The starting design is a 64-residue helical minibinder aimed at a DUF4259 domain-containing protein from Phragmitibacter flavus.

Target sequence: MLIFLQKRRLSRSSVKNMGAWGTRSFENDQAMDWLDGFRDAPSERFITATLSDPCDSADSDPEGAIAAGEVVSYLCGIPPEVPHDELKGLPWISISPFLRRDAARALNRVMNSSWLRSSWEETELLDAWIAEITDLQRRLTKQ

Starting binder: MESAEEKLERLSRFIPARLANRYDDAKLEAIFEKRLARHGLSMEDYRAKFGPGALREALRRARQ

This is the structural model for those sequences.
Amino acid sequence: MLIFLQKRRLSRSSVKNMGAWGTRSFENDQAMDWLDGFRDAPSERFITATLSDPCDSADSDPEGAIAAGEVVSYLCGIPPEVPHDELKGLPWISISPFLRRDAARALNRVMNSSWLRSSWEETELLDAWIAEITDLQRRLTKQ
Amino acid sequence: MESAEEKLERLSRFIPARLANRYDDAKLEAIFEKRLARHGLSMEDYRAKFGPGALREALRRARQ
């Protein structure tokens, strides 16, 4: 028998209200919209613009910062164990090796102090979301 | 299950100021059209529910 808790029901509604269908990096509309923008005009500047203000202003895009980190990891040849199908056929660009450090720093801020973290705290999925971001940070900081 | 109408309502709420200030209207419309398509919907579906000028009005409000 499945036990259905009132908080889980509210958490599922809150996830849909965030424009998400899961906790993986591209399982939300904000990240996918960001990726569409990147694919249209790929550039390091598009990535760095997102990473420079991941969560501190009304113009910040924390889901986009996560997406940008995944793109950096992918372009550096360090994908996750379960690939992101959304990145298939991604246009290749040359990026600065320093971008991995900048991405890791931005993701730490998103994970620990963003309104996106606050939203996930209202769900039973916070730990899964943290695990996803932590794996990305590990990939960005290795070697 | 979520109806097409309910899905349109949900998907239309999240045109954040950060995208509205980053791109012109044509680019934002293209991005939003791709968002709808990811969910099996079209701009025709959107206009039928909200009216022919609704997206442009939503973008205008987001930029204020």

The binder rests its first two helices on a largely acidic surface. From the first, Arg18 forms salt bridges with target Asp61 and Glu63, while Phe14 lies against target Asn17 and Met18. From the second, Arg35 and Arg38 face a cluster of target carboxylates: Asp29, Asp33 and Asp36. All structures and effects on binding described here are computed predictions, not laboratory measurements. Each design edits the incumbent, the best design so far, and is compared with it.

The first design is A20V+K27R+I31L. Binder Ala20 has no steady contact, Lys27 pairs with target Asp40, and Ile31 lies on target Asp33. It ties with the incumbent in silico and is set aside. Val20 stays out of contact, Arg27 only grazes target Asp40 and Ala41, and Leu31 shifts to target Asp36. The salt bridge from position 27 may therefore matter little.

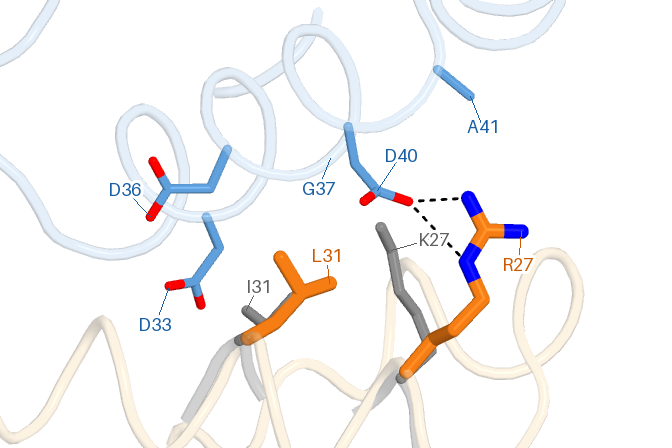
I31L and K27R near target Asp33, Asp36 and Asp40, with old side chains in gray, new ones in orange and target residues in blue. In every panel, a dashed line is a polar contact in that particular model; the text follows the consensus of the predictions, so the two can differ.

F14Y+L19I+R35Q changes Phe14, beside target Asn17 and Met18, along with Leu19 and Arg35, which both touch target Asp33. The design underperforms badly in silico, with no reliable placement on the target. Removing a positive charge from the acidic cluster is a plausible cause, but no edit is isolated.

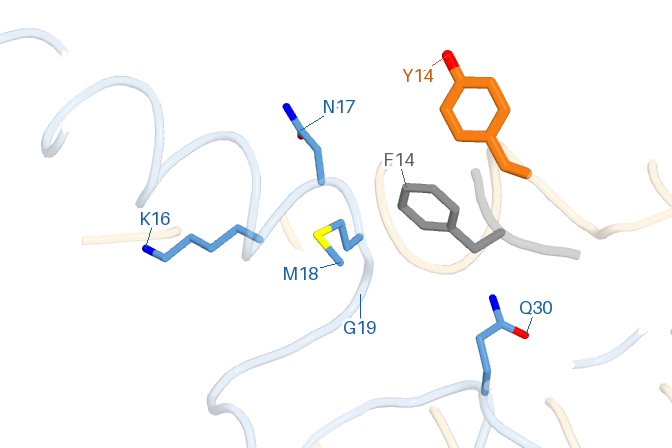
F14Y laid onto the earlier pose, near target Asn17, Met18 and Gln30.

L19R+R35K replaces the same two neighbors of target Asp33. It too underperforms by a wide margin, and its pose is uncertain. Lysine keeps the charge but lacks arginine's broad hydrogen-bonding group; alternatively, position 19 may not accommodate a charge.

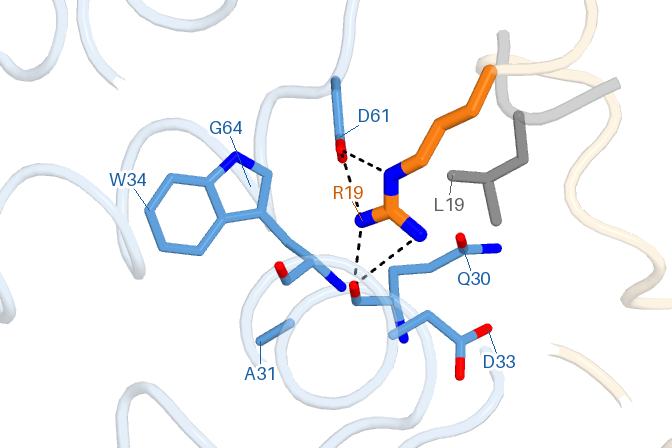
L19R near target Asp33, Trp34 and Asp61.

L19F alone swaps the leucine on target Asp33 for an aromatic ring. The prediction is essentially unchanged, so leucine stays. Phe19 keeps that contact and reaches target Trp34, suggesting room for a larger side chain but little reward for filling it.

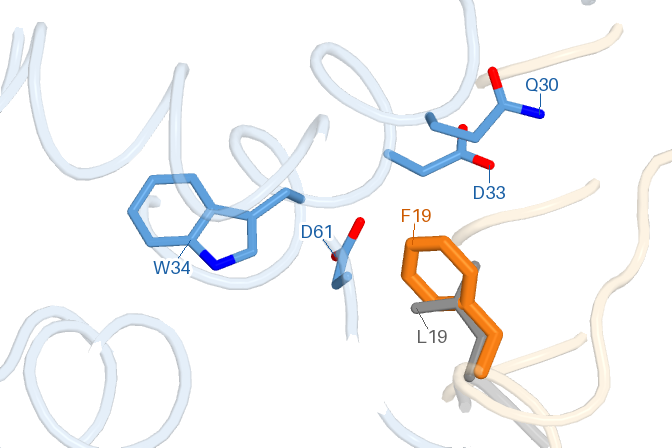
L19F near target Asp33 and Trp34.

F14R replaces the ring lying against target Asn17 and Met18. This design outperforms the incumbent in silico and takes its place. Arg14 hydrogen-bonds to the backbone of target Met18, rests on Gln30 and pairs with Glu63. Binder Pro16 and Leu19 also gain contacts, with target Asp33 and Phe46 respectively. A flexible side chain may fit here better than a rigid ring.

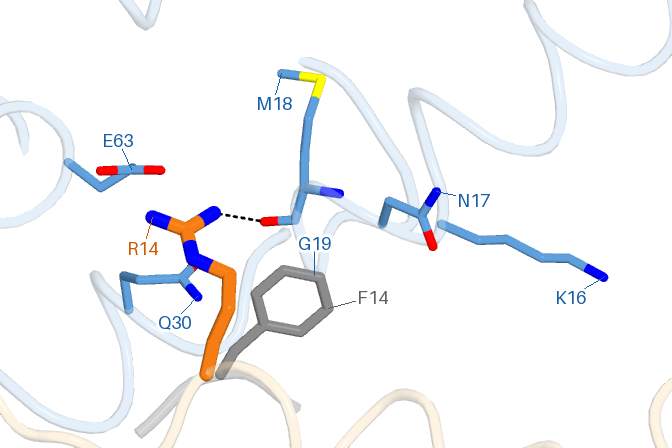
F14R near target Met18, Gln30 and Glu63.

N21R alters an asparagine that hydrogen-bonds to target Asp59. The design underperforms and is dropped. Arg21 does form a salt bridge with that aspartate, but binder Pro16 and Tyr23 lose contacts with target Asp33 and Gly37. A new charge pair may not repay lost packing elsewhere.

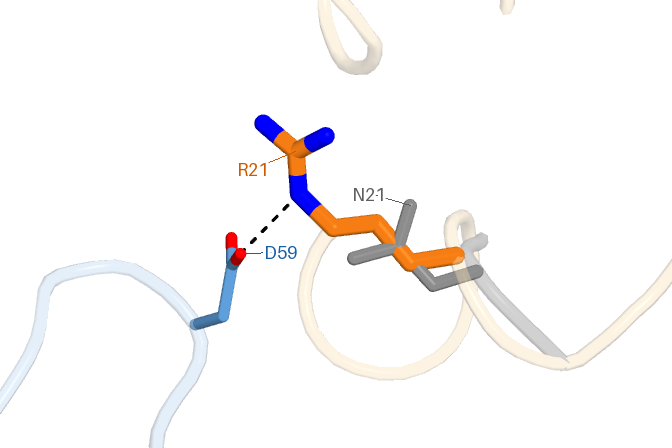
N21R beside target Asp59.

P16A removes the proline that touches target Asp33. In silico, it underperforms the incumbent. Ala16 makes no steady contact, and binder Arg14 leaves target Gln30 and Glu63. Although binder Lys34 gains contacts, the proline may have helped position the first helix.

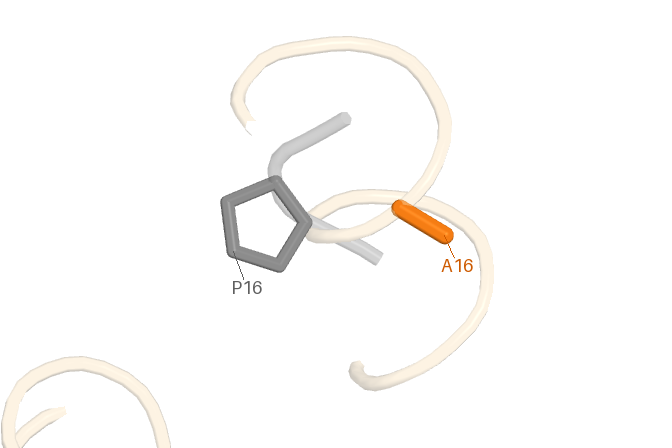
P16A with the old binder laid onto the new pose and no target residue close enough to be drawn.

P16A+N21R+K27F combines those two edits, at the contacts with target Asp33 and Asp59, with replacement of the lysine paired to target Asp40. The combination outperforms the incumbent, and all three edits are carried forward. Ala16 remains out of contact, Arg21 rests on target Asp59, and Phe27 lies against target Gly37 and Phe46. A ring suits the flat patch offered by a glycine beside an aromatic residue. That makes Phe27 an appealing explanation, but it is not tested alone, and the edits may depend on one another.

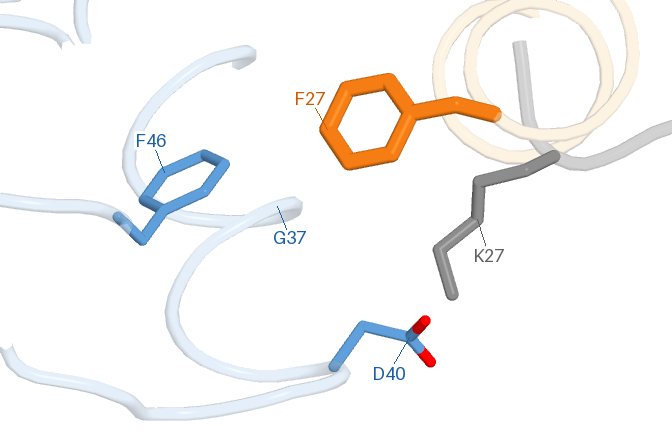
K27F near target Gly37, Asp40 and Phe46.

L19W enlarges the leucine on target Asp33. It underperforms in silico and is discarded. Trp19 adds contact with target Trp34 and a hydrogen bond to Asp61, while binder Arg22 loses its hold on target Thr50 and Asp61. The site tolerated phenylalanine, but the larger indole may crowd out its neighbor.

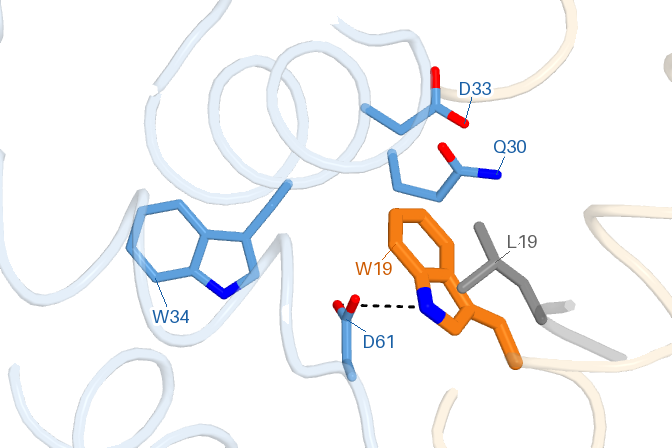
L19W near target Asp33, Trp34 and Asp61.

R38E reverses the charge of an arginine that lies on target Met32 and bridges Asp33 and Asp36. The design underperforms severely, and no dependable pose emerges. A carboxylate facing other carboxylates probably replaces attraction with repulsion.

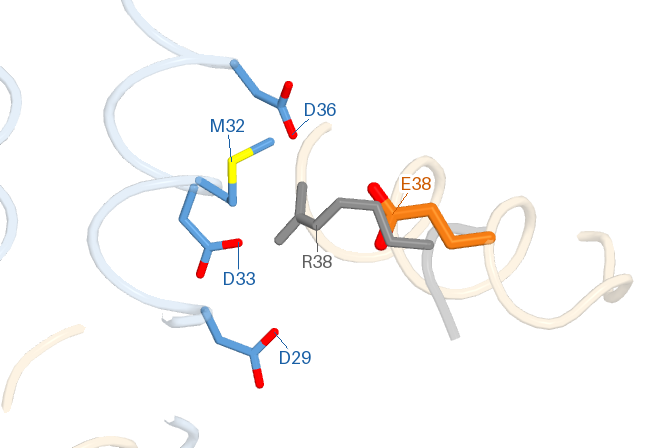
R38E laid onto the earlier pose, near target Asp29, Met32, Asp33 and Asp36.

In R14M+K49R, Arg14 starts out hydrogen-bonded to the backbone of target Asn17, while Lys49, on the third helix, has no steady contact. The pair outperforms in silico and becomes the incumbent. Met14 merely brushes target Gly19, Arg49 stays clear of the target, and binder Arg38 gains a salt bridge to target Asp29. The edited residues' contacts do not explain the gain, though position 14 evidently needs no charge in this setting.

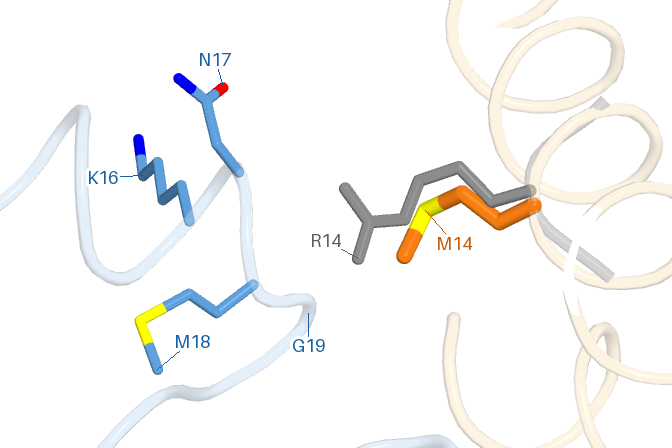
R14M near target Asn17, Met18 and Gly19.

R18K+L19V+I31V shortens three side chains. Arg18 lies on target Gln30 and Trp115 and pairs with Glu63, Leu19 touches target Asp33, and Ile31 spans target Asp33 and Asp36. The result greatly underperforms the incumbent. Lys18 turns to target Asp33, Val19 loses steady contact, and Val31 keeps only Asp33. Lost reach probably matters, though the blame cannot be divided.

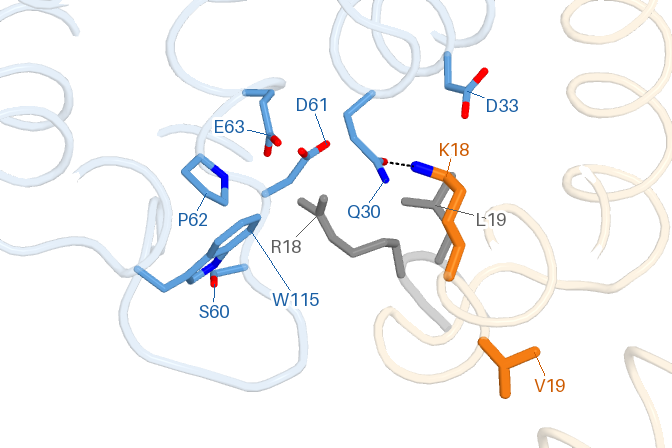
R18K and L19V near target Gln30, Asp33, Glu63 and Trp115.

I15L changes a residue that only skims target Asp33. It outperforms in silico and is adopted. Leu15 makes the same faint contact, so the interface offers no explanation. Leucine generally favors helices more than isoleucine does, which may steady the binder.

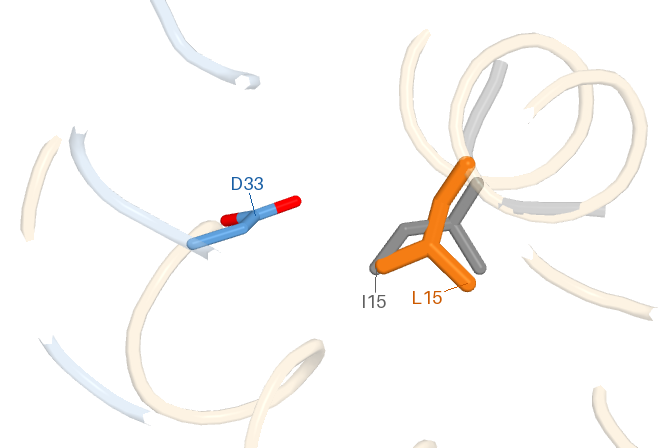
I15L near target Asp33.

L11K+R38M edits Leu11, which grazes target Asp29, and Arg38, which bridges target Asp29, Asp33 and Asp36. This design underperforms heavily and has no trustworthy pose. Methionine cannot form those salt bridges, although lysine at a formerly hydrophobic position could also disturb the fold.

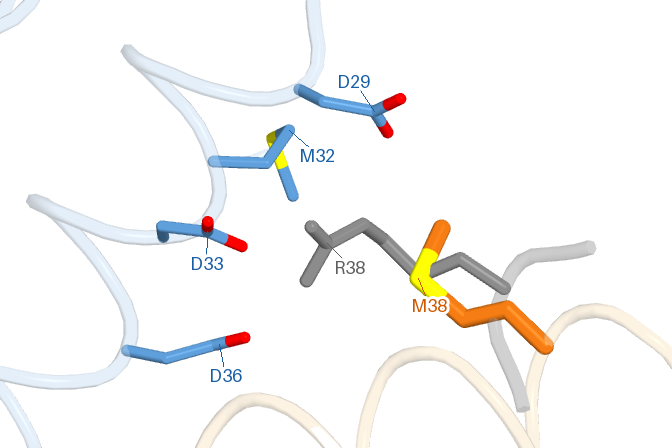
R38M laid onto the earlier pose, near target Asp29, Met32, Asp33 and Asp36.

L15H puts a polar ring in place of the leucine skimming target Asp33. In silico, it underperforms by a large margin. His15 touches target Gln30 and hydrogen-bonds to Asp33, but the binder adopts a different pose. An aliphatic residue here may help preserve the binder's shape and placement.

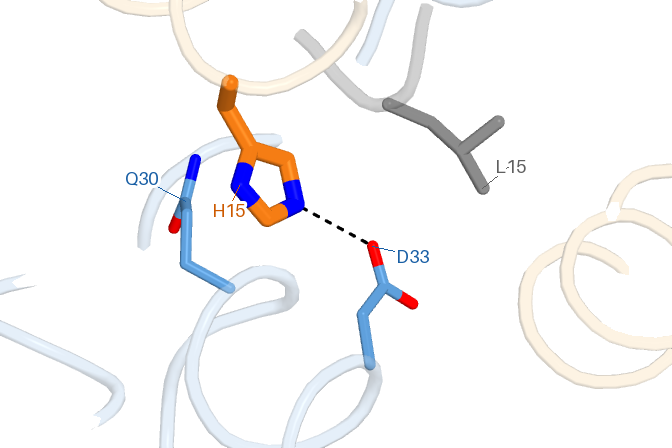
L15H near target Gln30 and Asp33, with the old binder laid onto the new pose.

R21I replaces an arginine now in only light contact with target Ala58 and Asp59. The design comes out level with the incumbent, which is retained. Ile21 rests on target Asp59, suggesting that a charge is dispensable here.

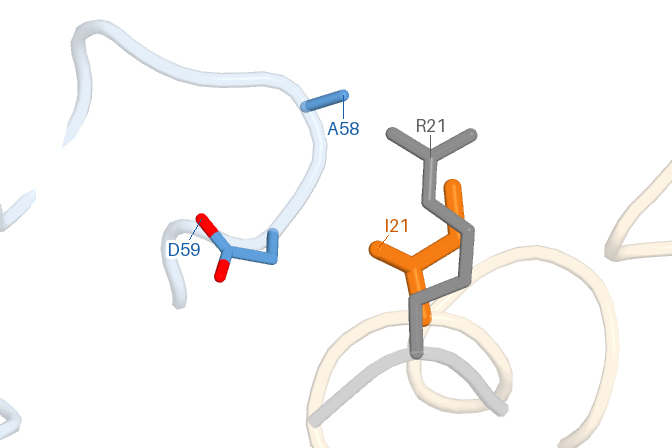
R21I near target Ala58 and Asp59.

K34E+R38K changes Lys34, which lies on target Asp36, and Arg38, at the center of the aspartate cluster. It underperforms sharply, leaving the pose unresolved. Glu34 may repel target Asp36, and lysine may not span the cluster as arginine does; either could suffice.

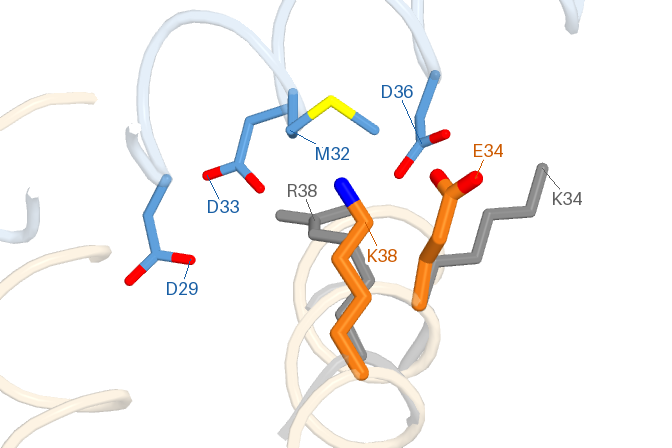
R38K and K34E laid onto the earlier pose, near target Asp29, Asp33 and Asp36.

The best design overall is thus the incumbent established by I15L. Relative to the start it carries F14M+I15L+P16A+N21R+K27F+K49R. It far outperforms the starting design in silico, and its interface is predicted with confidence.

Final binder: MESAEEKLERLSRMLAARLARRYDDAFLEAIFEKRLARHGLSMEDYRARFGPGALREALRRARQ

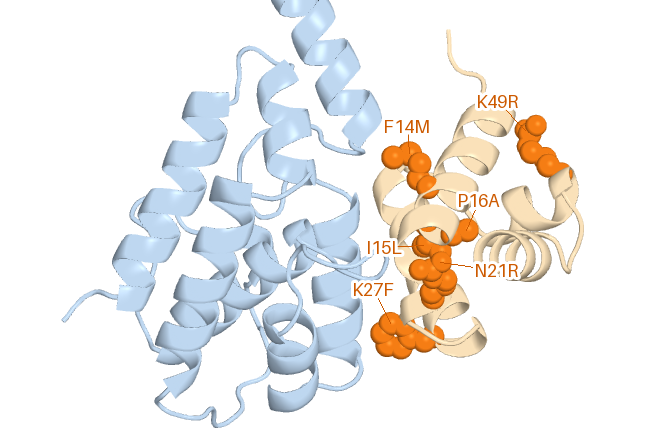
The whole final complex, with the target in pale blue, the binder in pale orange and side chains that differ from the start as orange spheres.

Against this target, the predictions favor arginines facing the acidic patches. Binder Arg38 and Arg35 engage the cluster of target Asp29, Asp33 and Asp36, while Arg18 pairs with target Asp61 and Glu63 and lies on Trp115. Every design replacing one of them does far worse, even with lysine, though only R38E is tested alone. Binder Arg22 and His39, never edited, add hydrogen bonds to target Thr50 and Asp29.

Around these charges, the favored side chains are mostly nonpolar: Phe27 alongside Tyr23 at target Phe46, Leu19 and Ile31 over target Asp33, and Leu15 behind them. Position 19 also accepts phenylalanine, position 21 is permissive in the best design, and position 14 does well with a flexible side chain. The predictions argue against acidic residues facing the aspartates, tryptophan at 19, histidine at 15, and any new contact gained by displacing existing ones.